# Side-chain replacements in a minibinder against a Sphingobacterium transporter-associated domain

A phenylalanine projecting from a helix was the landmark of the site studied here, with leucines, threonines, histidines and a few charged residues around it. The target was the transporter-associated domain-containing protein of Sphingobacterium sp. dk4302, possibly represented by just one domain, and the binder was a helical protein of 64 residues. Nothing was assayed: all structures and all effects on binding were predicted by a model.

Target sequence: MYFDDVQIRQREDGSYVIDGSYQLDDFIELFKINLTEDDEDEIGNLTTVAGLVFLLLDHIPEEGEQVVYKNLEFEVLDMDGHRIDKLIVNVQNESSDETANID

Starting binder: QTAEEELQELLEEIEESGDDEAREWIEAAMANFFDAIEEKSEEQREKIYALILKLLRRYLRRKQ

In the starting model, helix 2 of the binder lay across that phenylalanine, target F54. The following loop reached target T47 and T48, and helix 3 ran past target N45, L46, L55 and D58. Each round made one or more replacements in the incumbent, the best design up to that point, and was judged against it.

## Round 1. E24S

Binder E24, in helix 2, only grazed target I60 and H82. For the E24S variant, the predicted strength of binding persisted, and the starting design remained the incumbent.

Serine grazed the same residues, and a backbone hydrogen bond appeared between binder N32 and target G51 without evident benefit. The glutamate's charge and length seemed dispensable at this edge of the site.

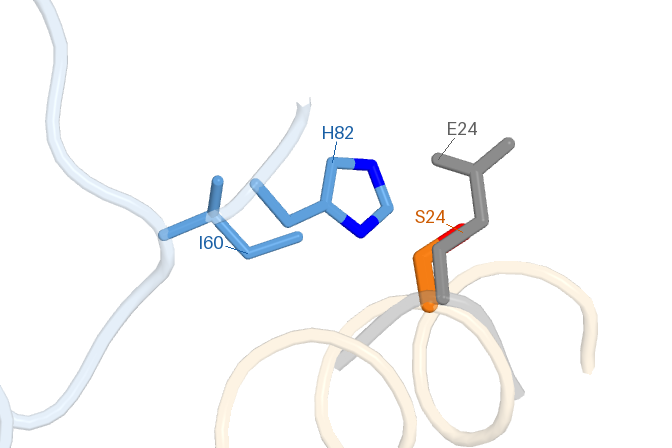
E24S beside target I60 and H82, with the old side chain in gray, the new one in orange and target residues in blue. Dashes in these pictures mark polar contacts in a single prediction; the discussion ignores those that don't recur across predictions.

## Round 2. E27S+A28N

Both positions lay in binder helix 2, where E27 brushed target H82 and A28 nestled against target F54, I60 and H82. With E27S+A28N, the binder was expected to bind far less tightly, and the pair was discarded.

The variant could not be placed reliably on the target, so no new contacts could be read. A larger, polar asparagine may have fitted badly in the mostly nonpolar niche of A28. Both new residues also favor helices less than those they replaced, and neither could be blamed alone.

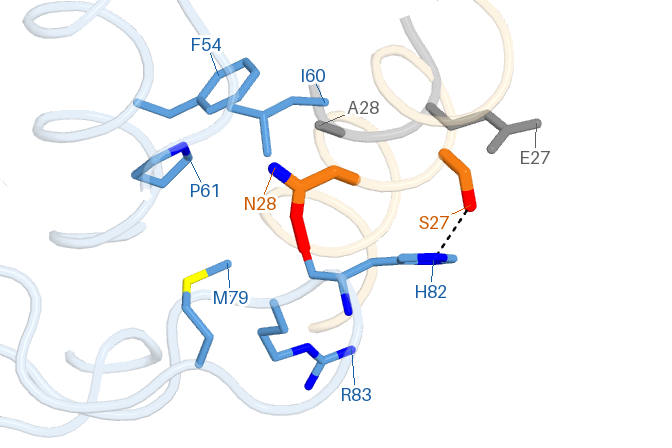
E27S+A28N with target F54, I60, P61, M79, H82 and R83.

## Round 3. W25F+K40R

Binder W25, in helix 2, rested against target F54 and H59, while K40, in the loop, hydrogen-bonded to target T47. The W25F+K40R variant showed much better predicted binding and became the incumbent.

F25 kept the tryptophan's partners, and R40 kept the hydrogen bond while also leaning against T47. The smaller ring may have sat more comfortably beside F54, and arginine's broad guanidinium group may have engaged the threonine more fully. The share due to each replacement remained unknown.

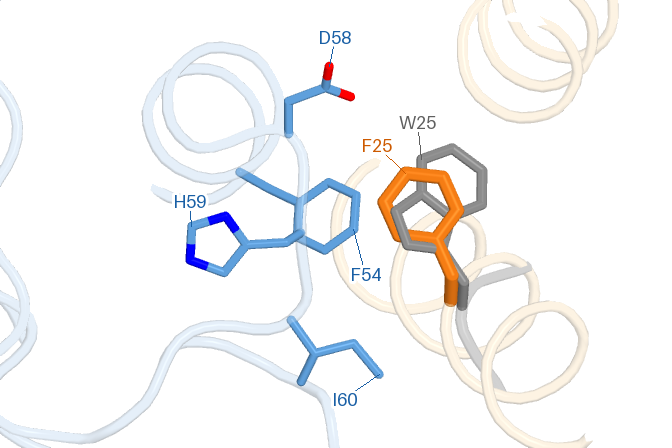
W25F with target F54, D58, H59 and I60.

## Round 4. L55F+R62H

In helix 3, binder L55 touched the target's own L55, and binder R62 formed a salt bridge with target D58 and a hydrogen bond to its backbone. The L55F+R62H variant, set against the incumbent, was a far weaker binder in the model and was not kept.

F55 spread across target F54, L55 and D58, whereas H62 held no lasting contact. Histidine is shorter than arginine and mostly uncharged, which probably explained the missing salt bridge. The ring at 55 may also have been too bulky, but this round could not separate the two effects.

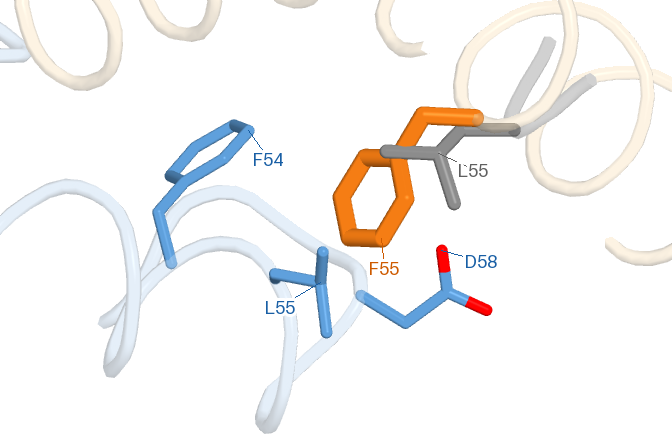
L55F with target F54, L55 and D58.

## Round 5. L55R

The leucine-to-leucine contact between binder L55 and target L55 was next altered on its own. For the L55R variant, the predicted strength of binding shrank, and the incumbent stood.

R55 still touched target L55, hydrogen-bonded to its backbone and formed salt bridges with target E42 and D58. Elsewhere, binder A28 lost contact with target I60. The polar gains may not have repaid the cost of stripping water from charged groups and displacing a compact hydrophobic side chain.

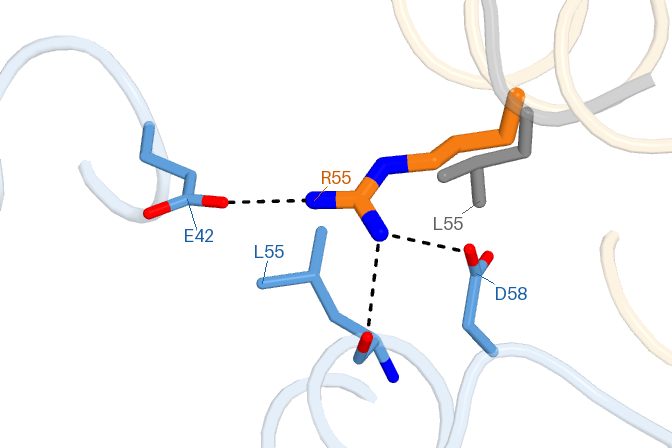
L55R with target E42, L55 and D58.

## Round 6. E24M+F33I

In binder helix 2, E24 skimmed target I60 and H82, and F33 covered target L46, G51, F54 and L55. With E24M+F33I, the binder was expected to bind about as tightly, so the incumbent was retained.

M24 settled against I60. I33 kept L46 and F54 but no longer reached G51 or L55, while binder L55 gained contact with target F54. Either both replacements were nearly neutral, or a gain at one offset a loss at the other.

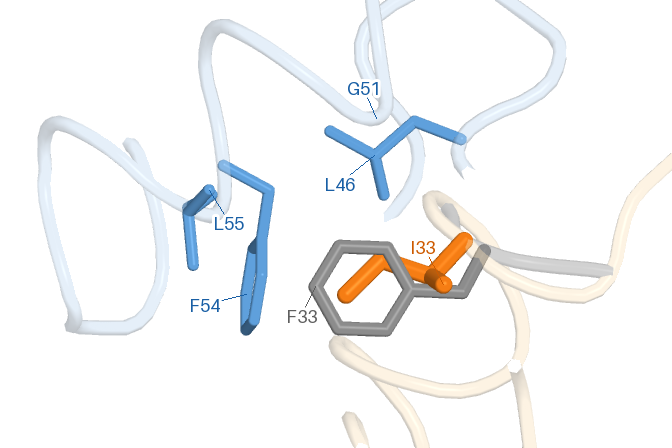
F33I, as modelled together with E24M, beside target L46, G51, F54 and L55.

## Round 7. F33I

Binder F33, the ring over target L46, G51, F54 and L55, was now replaced with E24 left in place. The F33I variant showed essentially unchanged predicted binding and was not adopted.

Isoleucine again touched L46 and F54, and binder L55 again reached target F54, perhaps making up for the smaller side chain. Position 33 therefore did not appear to need an aromatic ring. The comparison also implied that E24M had added little in round 6.

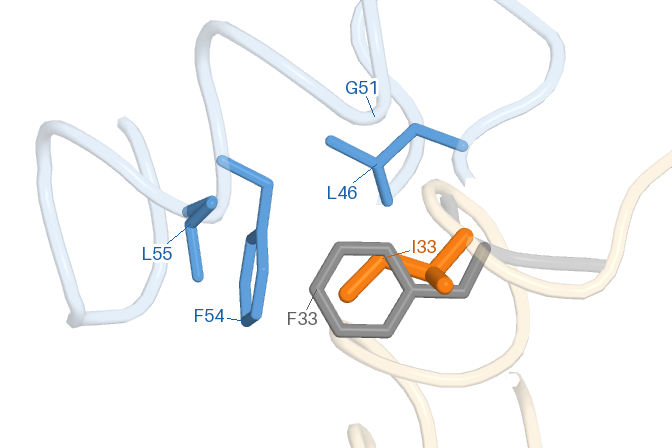
F33I alone, with target L46, G51, F54 and L55.

## Round 8. K63R

Binder K63, near the end of helix 3, had no persistent contact with the target. The K63R variant, set against the incumbent, was predicted to be a stronger binder and took its place, carrying W25F and K40R forward.

R63 made no lasting contact either, so the contacts did not explain the gain. Arginine's somewhat greater preference for helices was one untested possibility.

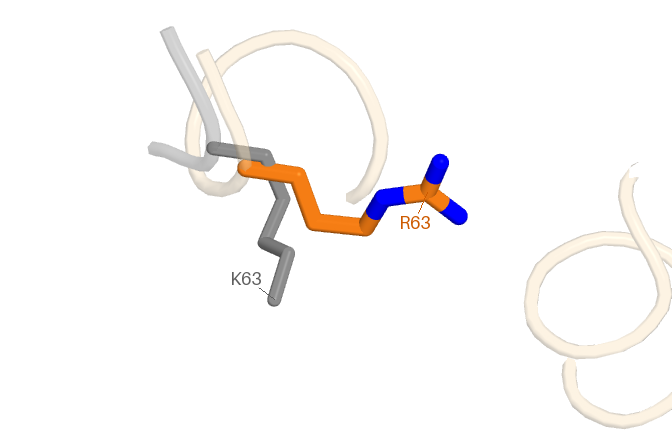
K63R, with no target residue near enough to be drawn.

## Round 9. F33H

Binder F33 still occupied the nonpolar patch formed by target L46, G51, F54 and L55. For the F33H variant, the predicted strength of binding shrank sharply, and the replacement was dropped.

H33 touched G51 and F54 and hydrogen-bonded to the G51 backbone, but left both leucines. Binder R62 gained close contact with target D58, while binder R40 lost its hydrogen bond to target T47. Since isoleucine had been tolerated, the likely problem was histidine's polarity in a hydrophobic patch, more than its size.

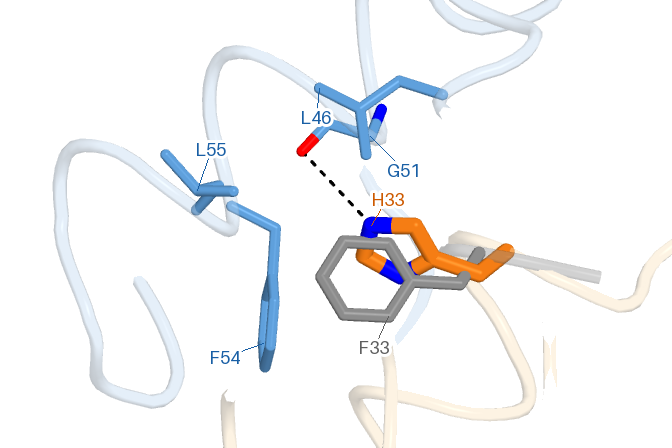
F33H with target L46, G51, F54 and L55.

## Round 10. E27T+A28M

Binder E27 lay at the fringe of target H82, and the methyl group of binder A28 met target F54, I60 and H82. With E27T+A28M, the binder was expected to bind less tightly, and the incumbent was kept.

T27 pressed against H82, and M28 added target P61 to the alanine's partners. Binder E24 and F25 both gained contact with I60, and E24 hydrogen-bonded to H82, but binder A31 parted from target R83. A larger residue at 28 may have shifted the helix, which would also fit round 2. However, both rounds removed E27 too, so its loss could have contributed.

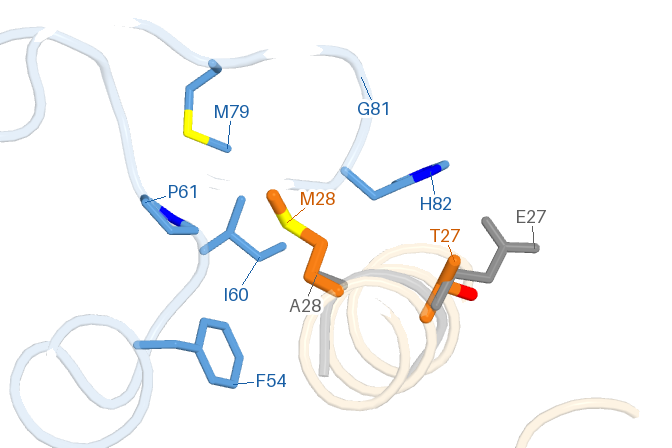
E27T+A28M with target F54, I60, P61, M79, G81 and H82.

## Round 11. A31I+A36G

Binder A31, in helix 2, lay against target R83, and A36, in the loop, made no regular contact. The A31I+A36G variant showed roughly unchanged predicted binding and was not carried forward.

I31 stayed against R83, and G36 came lightly up to target Q23, T47 and T48. Binder D35 gained a salt bridge with R83, and binder I37 met T47. Position 31 evidently had room for a branched side chain, although the flexibility introduced by glycine may have cancelled any benefit from the new contacts.

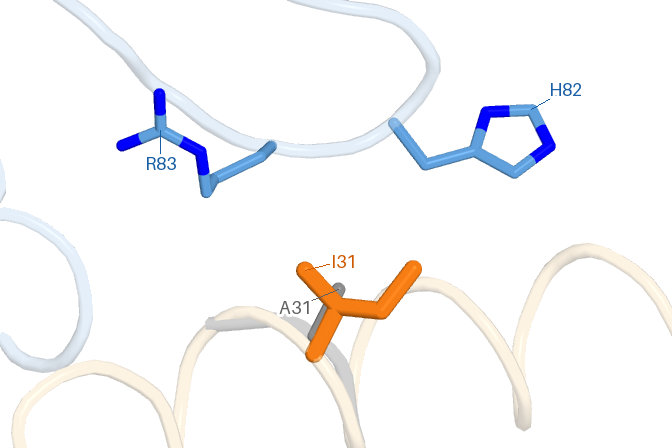
A31I with target H82 and R83.

## Round 12. N32W

Binder N32, in helix 2, fitted against target F54 and R83 and hydrogen-bonded to the backbone of target H82 and I84. The N32W variant, set against the incumbent, was computed to be a far weaker binder and was rejected.

The model found no dependable arrangement for the complex. Asparagine's small amide can both donate and accept hydrogen bonds, which suits an exposed stretch of backbone. Tryptophan could not reproduce that pairing and was probably too large for the space.

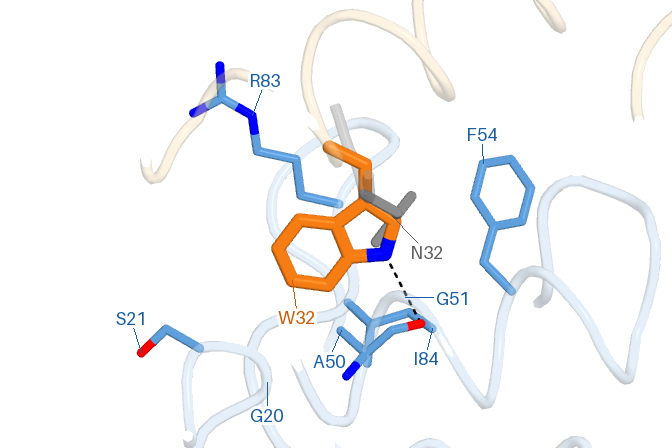
N32W with target G20, S21, A50, G51, F54, R83 and I84.

## Round 13. L55Y

Binder L55, facing target L55 from helix 3, was replaced by tyrosine. For the L55Y variant, the predicted strength of binding fell steeply, and leucine was retained.

Y55 kept the contact with target L55 and hydrogen-bonded to target E42. As with arginine, a new polar interaction brought no net advantage. Taken with the phenylalanine pair of round 4, the results suggested a space suited to a compact aliphatic residue and poorly suited to rigid rings.

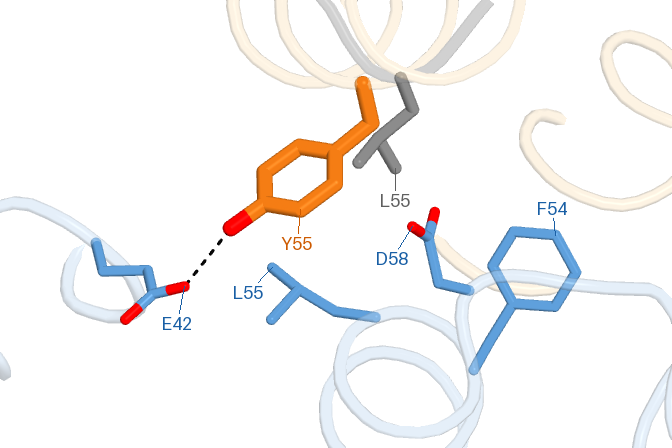
L55Y with target E42, F54, L55 and D58.

## Round 14. R58Y

Binder R58, in helix 3, formed a salt bridge with target D58, the aspartate also held by binder R62. With R58Y, the binder was expected to bind less tightly, and the incumbent was unchanged.

Y58 made only glancing contact with D58, and binder A31 lost touch with target R83. A neutral ring could not supply the charge pairing, which probably accounted for the decline.

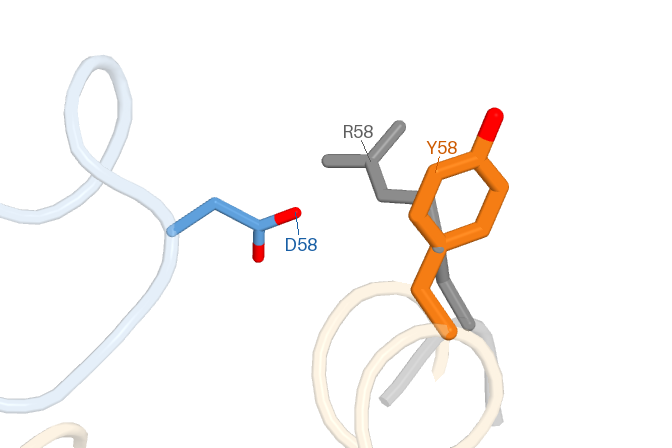
R58Y with target D58.

## Round 15. R58L

Binder R58, the salt-bridge partner of target D58, was next exchanged for leucine. The R58L variant showed poorer predicted binding and was set aside.

L58 had no sustained contact with the target. Binder L51 gained contact with target L55, and binder A31 again separated from target R83. That aromatic and aliphatic replacements both fell short pointed to the positive charge as the useful property here.

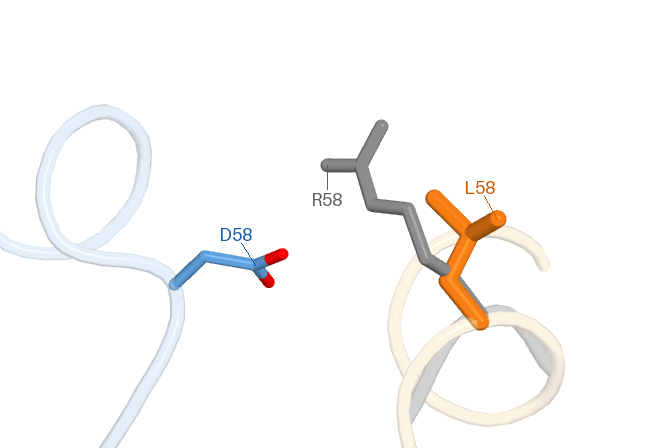
R58L with target D58.

## Round 16. F33Y+L51M

Binder F33 lay over target L46, G51, F54 and L55, and binder L51, in helix 3, also touched L46. The F33Y+L51M variant, set against the incumbent, was a much weaker binder by prediction and was discarded.

Y33 kept L46, G51 and F54 but lost target L55, while M51 stayed on L46. A hydroxyl group in this nonpolar patch may have been costly, consistent with the histidine and isoleucine results. A contribution from the more flexible methionine could not be excluded.

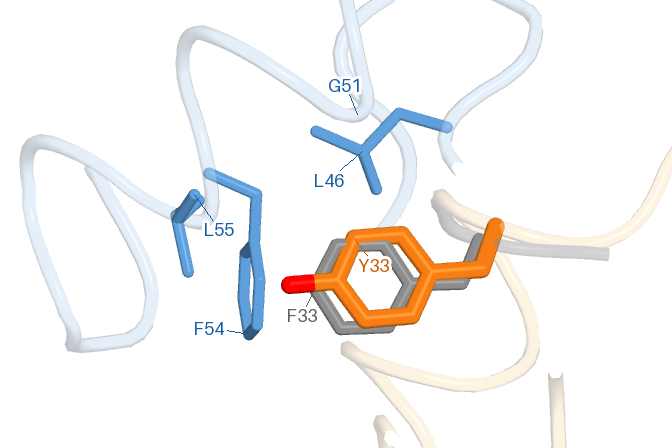
F33Y with target L46, G51, F54 and L55.

## The final design and what the target favored

The best design overall was W25F+K40R+K63R, from round 8. It was predicted to bind far better than the starting design, and its interface was modelled with confidence.

Final binder: QTAEEELQELLEEIEESGDDEAREFIEAAMANFFDAIEERSEEQREKIYALILKLLRRYLRRRQ

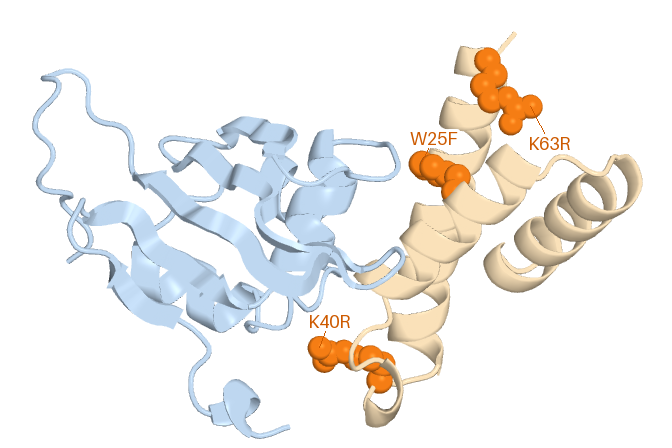
The final complex, with the target in pale blue, the binder in pale orange and the side chains that differ from the start as orange spheres.

The predictions favored a close, largely nonpolar fit around target F54, supplied by binder F25, A28, A29 and F33. Position 33 accepted phenylalanine or isoleucine, while variants with polar rings there fared badly. Alanine was preferred at 28, although it was only ever replaced together with E27. In helix 3, binder L51 and L55 covered target L46 and L55, and leucine at 55 outperformed both arginine and the aromatic variants.

Among polar contacts, the models favored the small amide of binder N32 against the backbone of target H82 and I84, and arginine at 58 opposite target D58. Binder R62 on D58 and R40 on target T47 belonged to the preferred arrangement, though neither was tested alone. R63 was favored without a visible contact, and positions 24, 31 and 36 tolerated the replacements tried without gain.

The changes to avoid, according to the predictions, were added bulk at 32 and 55 and probably 28, polarity at 33, and loss of positive charge facing D58. Extra contacts did not by themselves improve predicted binding, particularly when they displaced a side chain that already fitted.